# A nanobody against L-2-amino-thiazoline-4-carboxylic acid hydrolase

Picture a mostly helical surface where hydrophobic side chains lie among charged and polar ones. That was the patch our nanobody covered on bacterial L-2-amino-thiazoline-4-carboxylic acid hydrolase. Every structure and binding outcome here was predicted, with no measurements behind it.

Our target: MKIKQQKQIRAYLVREFGEENGTELFSNQEKILNTIIANTHNKTENQMNTLITTILPRIALYKALLKADLSNEDVHNYMQKYMINEVAEKKHFSTAKMELVPFFYKIYSSVFLNVVRNSDLWVSEQNCGKDYFDVTMKKCLWHTACVENGCEELCPLFCDVDDITYGGLKKIGFKRTKTLGYGGDCCDFHFYKK

Our starting binder: DVQLVESGGGLVQPGGSLRLSCVASGFILFAYATGWVRQAPGKGLEWVSDITPNDNTNYADSVKGRFAISRDNAKNTLYLQMNRLKPEDTAVYYCARHSLPRRPGSVDSLDIAGQGTQVTVSS

Co-folded model of the target and the binder:
């Protein structure tokens, strides 16, 4: 299976570090990714697919940058730039396009709640009212993957994707006061109709 | 494509006020450190103000207490309220994005700027 995230990571590394250095960094990232995948056990098919296509490539990128001759601050900045430019902004614009659909809030809330209730990517509790819904995530695969791969300090950047994805939208509001990645006991998502 | 478009400049008397606007397209403004720089006639770029994703604001000493930066995330728009304007504030004002999230007070990390809007403060 061709991993689309790997194409994005290669393009990013070549753009930021040049063809020669970027290609070498990508080769190292691929080796790290293969090792991480081989050492990942006790996951459902759905969890493993999500790990391979989205989460583990980003963890492997982080680890490849840590092995480069870069300061920890620079590694964080390169990871943050990747997560903003290549992940979060694209998700925001996709969500903003969905806001054009009639009855957006009702449809979006229903789909969102159905996904989190029926997915093994999260362990969550939900409450909803007329014009709001809450999702309290006690476990999430993104945080679990960071812990299992010894890079819990990376998880806040994954959490930040949600702030960008759902922030600044016109028909739905989003608030969150804590996350597992920032050291909280849960992720407390609050969505409301605007 | 990413773009910043400034507006709101003009001619104003000393002591007057102006509000500059900057509309961002093609990227999410609040995801970056963004702000204002200016270029007075015959001078280099001078940093004026920044706002970070977590709403921390910073100002050059020359404008502190007179200028206020703000952002409307739903409109993807950055603002600069300029009060008690002085002739020394005469410049082309540029809205700008930093490529690095931790470079307030500098022009060195800017990767995108607009075409600018002229502010002229004179009698």
């Amino acid at each position: 299976m061709k991993i689309k995230q790997q194409k994005q990571i290669r393009a990013y590394l070549v753009r930021e570090f040049g063809e020669e250095n970027g290609t070498e960094l990508f080769s190292n990232q691929e080796k790290i990714l293969n090792t991480i995948i081989a050492n990942t056990h006790n996951k459902t098919e759905n969890q493993m697919n999500t790990l391979i296509t989205t989460i583990l490539p980003r963890i492997a990128l982080y680890k490849a940058l840590l092995k480069a001759d870069l300061s920890n601050e620079d590694v964080h900045n390169y990871m943050q730039k990747y997560m903003i430019n290549e992940v979060a902004e694209k998700k925001h614009f996709s969500t903003a396009k969905m806001e054009l659909v009639p009855f957006f809030y009702k449809i979006y809330s229903s789909v969102f709640l159905n996904v989190v209730r029926n997915s093994d990517l999260w362990v969550s509790e939900q409450n909803c009212g007329k014009d709001y819904f809450d999702v309290t995530m006690k476990k999430c695969l993104w945080h679990t993957a960071c812990v299992e791969n010894g890079c819990e300090e990376l998880c806040p950047l994954f959490c930040d994707v949600d702030d960008i994805t759902y922030g600044g939208l016109k028909k739905i509001g989003f608030k969150r006061t804590k996350t597992l990645g920032y050291g909280g006991d849960c992720c407390d998502f609050h969505f409301y109709k605007k | 494509d990413v773009q910043l478009v400034e507006s709101g400049g003009g001619l104003v008397q000393p002591g007057g006020s102006l509000r500059l606007s900057c509309v961002a397209s093609g990227f999410i403004l609040f995801a970056y450190a963004t702000g204002w720089v200016r270029q007075a006639p015959g001078k280099g770029l001078e940093w004026v103000s920044d706002i970070t994703p977590n709403d921390n604001t910073n100002y050059a000493d020359s404008v502190k207490g007179r200028f206020a930066i703000s952002r409307d995330n739903a409109k993807n728009t950055l603002y600069l309220q300029m009060n008690r304007l002085k002739p020394e504030d005469t410049a082309v004002y540029y809205c700008a994005r930093h490529s690095l999230p931790r470079r307030p007070g500098s022009v060195d990390s800017l990767d995108i700027a607009g075409q600018g809007t002229q502010v002229t403060v004179s009698s």

Numbering runs sequentially along each chain, without an antibody scheme. Each mutant was compared with the parent sequence, meaning the best design up to that point.

## G26Y + Y32A

We began in the binder's CDR1 loop. G26 grazed target F93, while Y32 lay against target I84 and E89 and hydrogen-bonded to N85 and E89. Predicted binding after G26Y + Y32A deteriorated sharply. No reliable pose emerged, perhaps because of lost hydrogen bonds or new bulk at position 26.

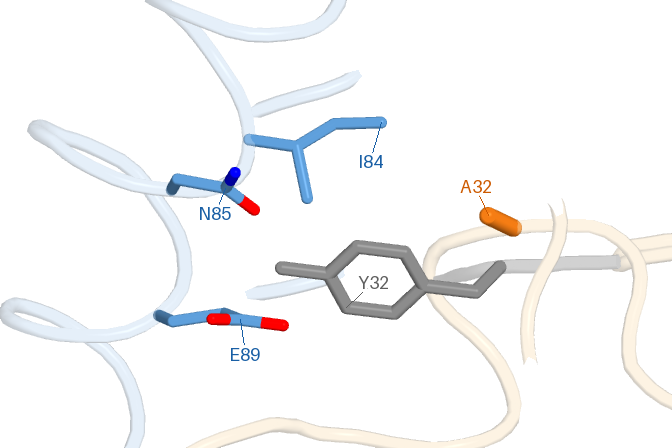
Y32A is shown with the old side chain in gray, the new in orange, and target I84, N85 and E89 in blue. Only one of the repeated predictions is pictured each time, with dashes for its possible hydrogen bonds; the description keeps to bonds found in a majority of the models.

## F27H + P101T

Binder F27 brushed target E89 and F93, and P101, in CDR3, rested on target N77. Versus the parent sequence, F27H + P101T was predicted to be the weaker binder. It could not be placed with confidence, so contacts offered no explanation.

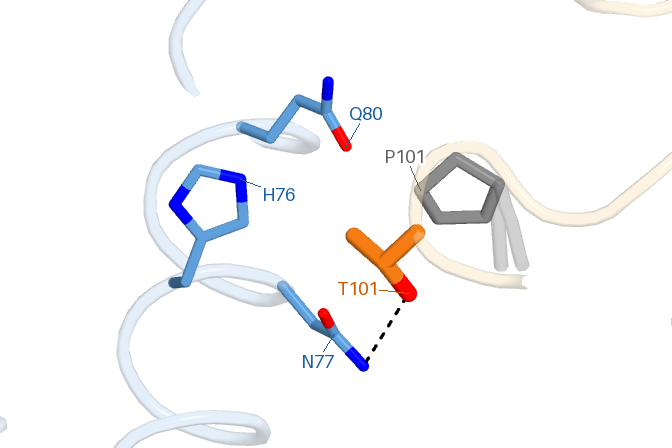
P101T appears beside target H76, N77 and Q80.

## F30Y + R102F

Binder F30 sat against target I164 and G167, while R102 had no stable partner. This mutant was computed to bind less tightly than the parent sequence. Its pose was uncertain. An added hydroxyl may have fitted poorly so near the target backbone, though R102F could also have been responsible.

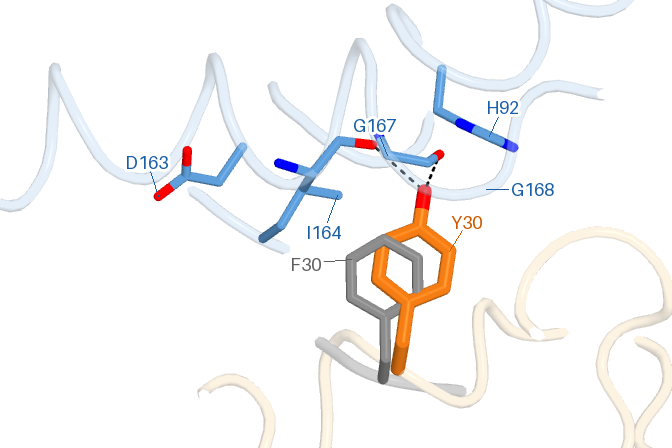
F30Y appears with target H92, D163, I164, G167 and G168.

## N54K + L100F

Neither N54, in the binder's CDR2, nor L100, in CDR3, consistently touched the target. With N54K + L100F, modelled binding improved, and this became the parent sequence.

K54 formed a salt bridge with target D160, and F100 settled against target Q80, K81 and I84, although binder I28 lost contact with target I164. The charge pair may have helped, as may a ring covering isoleucine and the carbon stretches of glutamine and lysine. This mutant could not separate the two.

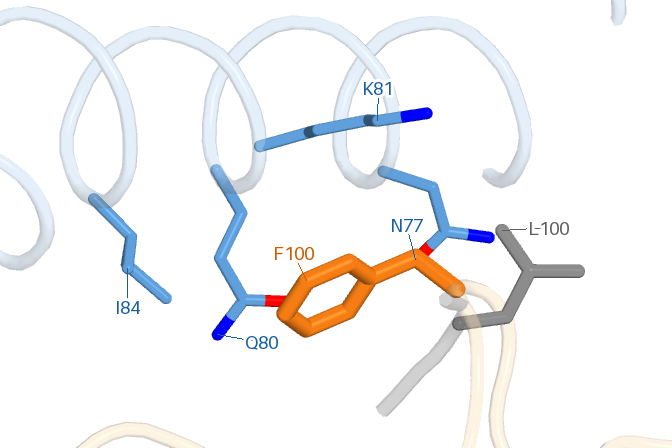
L100F is drawn with target N77, Q80, K81 and I84.

## F100M + P101E

Binder F100 now covered target Q80, K81 and I84, while P101 only skimmed N77. This pair was worth a look because it impaired predicted binding. M100 kept the same neighbors, E101 paired with target K81, and binder K54 gained a hydrogen bond to target Y182. But E101 also approached target E16, so repulsion, or loss of the ring, may have outweighed those gains.

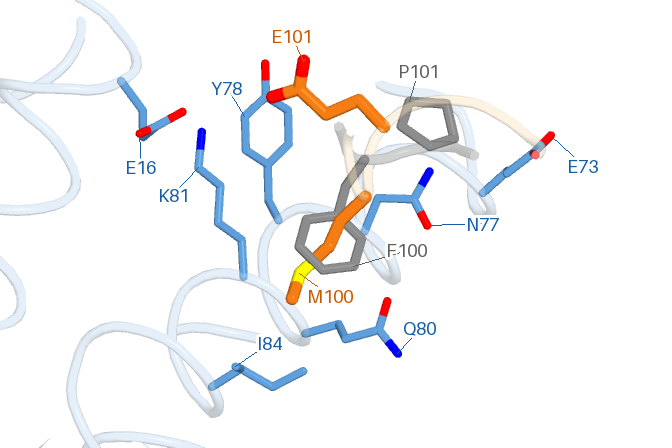
F100M + P101E appears among target residues including E16, N77, Q80, K81 and I84.

## F30E + Y32D

Binder F30 touched target I164, G167 and G168, and Y32 engaged I84, N85 and E89. Computed binding after F30E + Y32D fell steeply. There was no dependable pose. Plausibly, trading two rings for acids removed packing and brought negative charge to an already acidic surface.

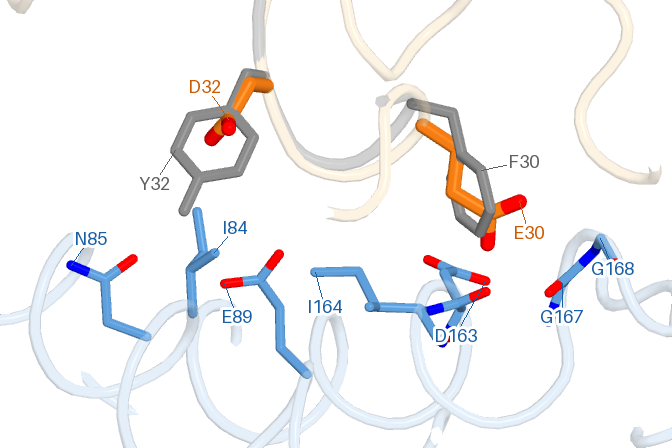
F30E + Y32D is overlaid on the parent's pose near target I84, N85, E89, D163 and I164.

## I28M

In CDR1, I28 contacted target E89, H92 and F93, with a backbone hydrogen bond to E89. Against the parent sequence, I28M was predicted to be by far the weaker binder. It had no convincing placement, suggesting that a longer, unbranched side chain fitted badly despite being hydrophobic.

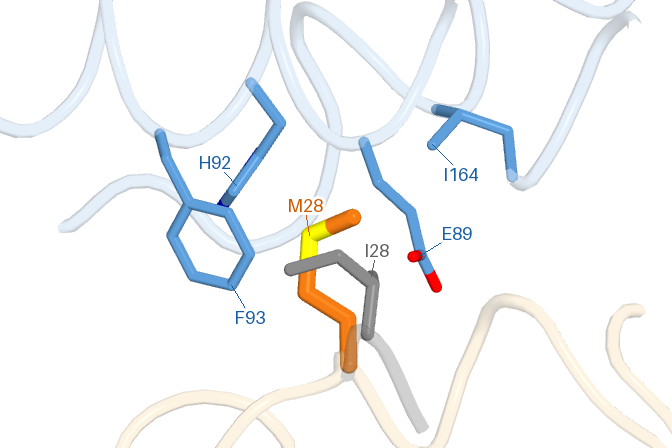
I28M is shown beside target E89, H92, F93 and I164.

## F30N + K54R

Binder F30 covered target I164, G167 and G168, while K54 paired with target D160. This mutant was expected to bind much less tightly than the parent sequence. Its pose was unresolved. Small, polar asparagine probably could not replace the ring, but its effect was not isolated.

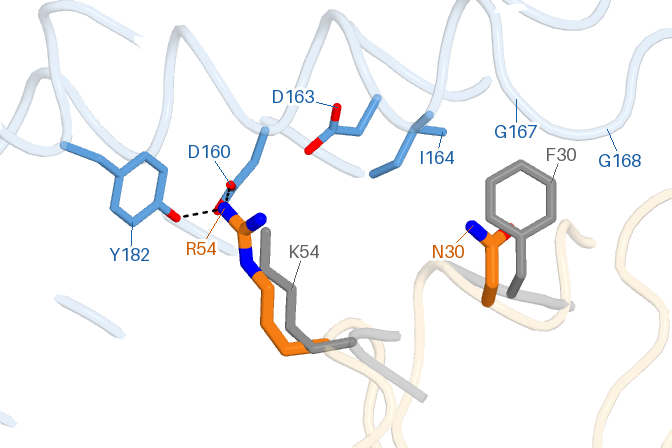
F30N + K54R appears with target D160, D163, I164, G167, G168 and Y182.

## I28K

We returned to binder I28, nestled against target E89, H92 and F93. With I28K, predicted binding dropped far below that of the parent sequence. No trustworthy pose remained. Despite the nearby glutamate, lysine may have shared methionine's difficulty with length, with a charge to bury as well.

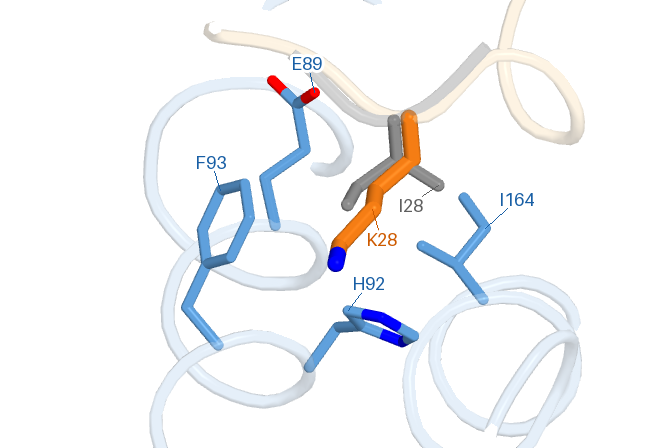
I28K is overlaid on the parent's pose beside target E89, H92, F93 and I164.

## N56R + P101R

Binder N56, in CDR2, lacked a steady partner, and P101 just reached target N77. This pair deserved attention because it improved predicted binding, and both substitutions were carried forward.

R101 hydrogen-bonded to target Y78, and binder F100 gained a backbone hydrogen bond to target N77. R56 made no lasting contact. That hinted at arginine's reach at position 101, although added positive charge at either site might have helped.

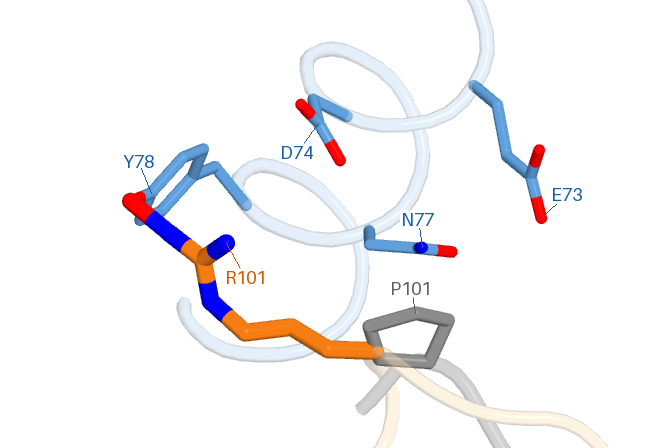
P101R is drawn with target E73, D74, N77 and Y78.

## K54R + R101P

Binder K54 paired with target D160, and R101 bonded to target Y78. Modelled binding after K54R + R101P deteriorated.

R54 formed salt bridges with target D160 and D163, and both packed against and hydrogen-bonded to Y182. P101 rested on target N77, but binder F100 lost its backbone bond there, and F30 lost target G168. The richer contacts at position 54 apparently did not offset the losses elsewhere.

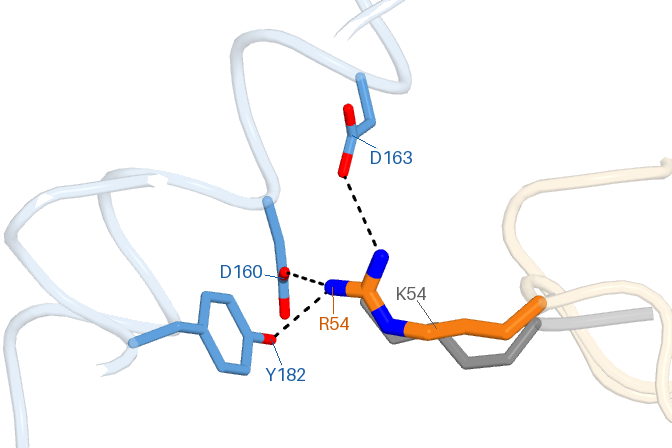
K54R appears beside target D160, D163 and Y182.

## I28V

Binder I28 still lay against target E89, H92 and F93. Versus the parent sequence, I28V was predicted to be the stronger binder, and it took over as parent. Valine preserved those contacts and the backbone bond to E89, and also touched target I164. Keeping isoleucine's branching with one carbon fewer may have let the loop seat more closely, consistent with the poor showing of methionine and lysine.

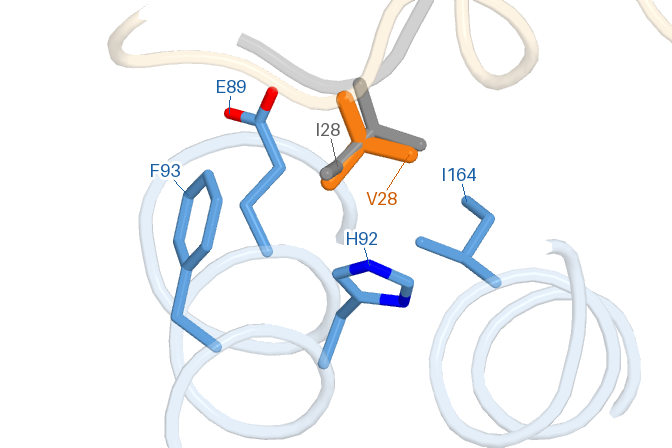
I28V is shown with target E89, H92, F93 and I164.

## F27N + F100Y

Binder F27 lightly touched target E89 and F93, while F100 covered Q80, K81 and I84 and bonded to N77. This mutant was computed to bind far less tightly than the parent sequence. Without a credible pose, the contacts could not tell us why.

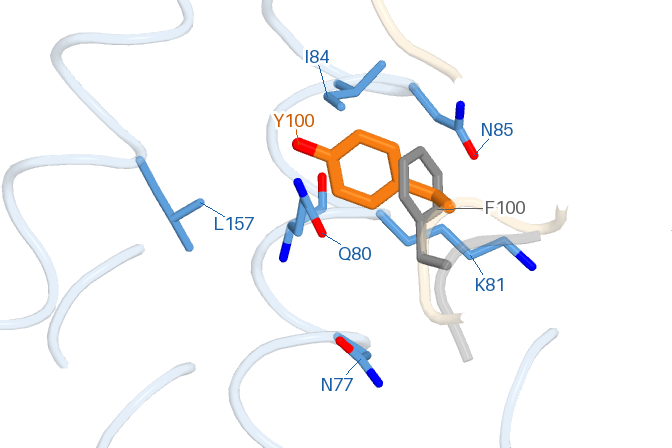
F100Y is overlaid on the parent's pose near target N77, Q80, K81, I84 and N85.

## Y32Q + R101S

Binder Y32 engaged target I84, N85 and E89, and R101 by now formed a salt bridge with target D74. With Y32Q + R101S, predicted binding held roughly steady, and the parent sequence stayed in place.

Q32 kept a hydrogen bond to target N85, S101 merely grazed N77, and binder K54 lost its salt bridge. The contacts did not explain why these losses cost so little.

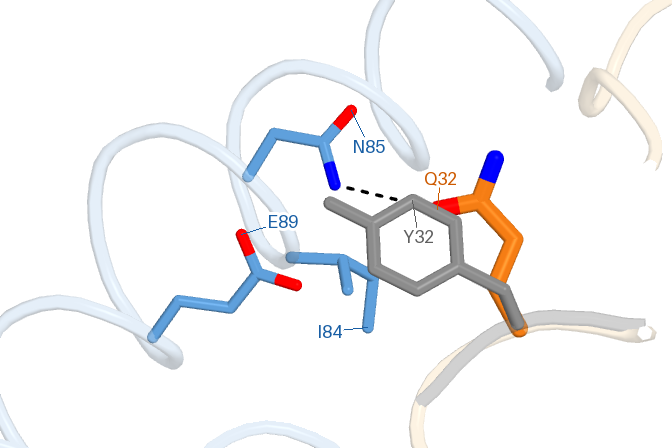
Y32Q appears with target I84, N85 and E89.

## F100Y

Here the sole substitution was at binder F100, which lay on target Q80, K81 and I84 with a backbone bond to N77. F100Y merited a look because it weakened predicted binding. Tyrosine retained K81 and I84 and hydrogen-bonded to target N85, but lost Q80 and the N77 bond. Accommodating the hydroxyl may have shifted the loop. The larger drop with F27N + F100Y suggested that F27N had carried its own cost.

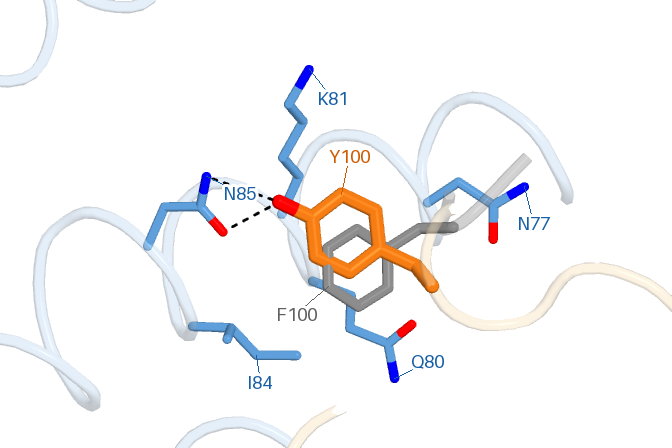
F100Y is drawn with target N77, Q80, K81, I84 and N85.

## A31R

The small A31, in the binder's CDR1, pressed against target I164. Computed binding after A31R deteriorated greatly. No firm pose was found. Arginine was probably too large for this spot, even with target acids nearby.

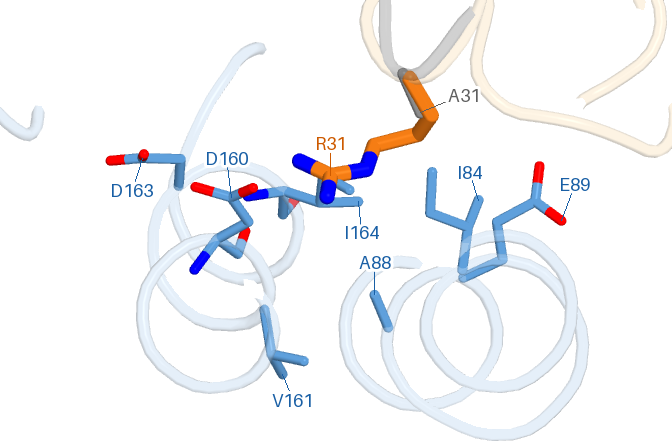
A31R is overlaid on the parent's pose among target residues including I84, E89, D160 and I164.

## I28V + N54K + N56R + L100F + P101R

The best design overall carried these substitutions. It was predicted to bind far better than the start, with moderate confidence in its modelled interface.

Its sequence: DVQLVESGGGLVQPGGSLRLSCVASGFVLFAYATGWVRQAPGKGLEWVSDITPKDRTNYADSVKGRFAISRDNAKNTLYLQMNRLKPEDTAVYYCARHSFRRRPGSVDSLDIAGQGTQVTVSS

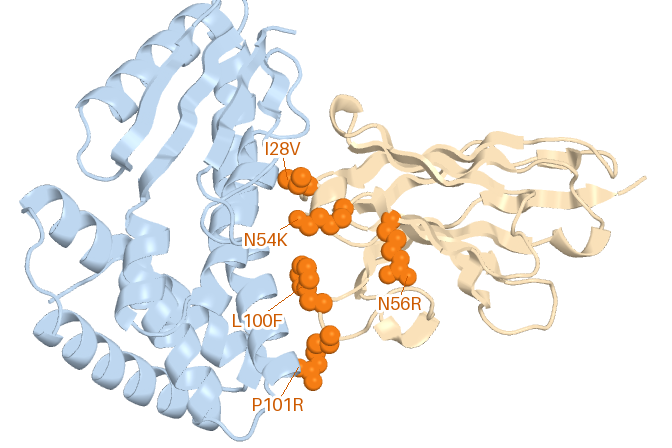
The whole complex shows the target in pale blue and the binder in pale orange, with side chains changed from the start as orange spheres.

So what did this target want? In CDR1, the predictions favored compact, branched V28 against target E89, H92, F93 and I164, a nonpolar ring at 30 over I164, G167 and G168, and small A31. Y32 bonded to target N85 and E89, although glutamine was tolerated alongside R101S.

Elsewhere, they favored F100 against target Q80, K81 and I84, with positive side chains at binder 54 and 101 facing target D160 and D74. Those salt bridges were never tested alone and did not appear indispensable, and R56 had no demonstrated role.

The predictions argued against long side chains at binder 28 or 31, tyrosine at 100 and asparagine at 27. More tentatively, since the substitutions came in pairs, they disfavored polar replacements at 30 and acids at 32 or 101.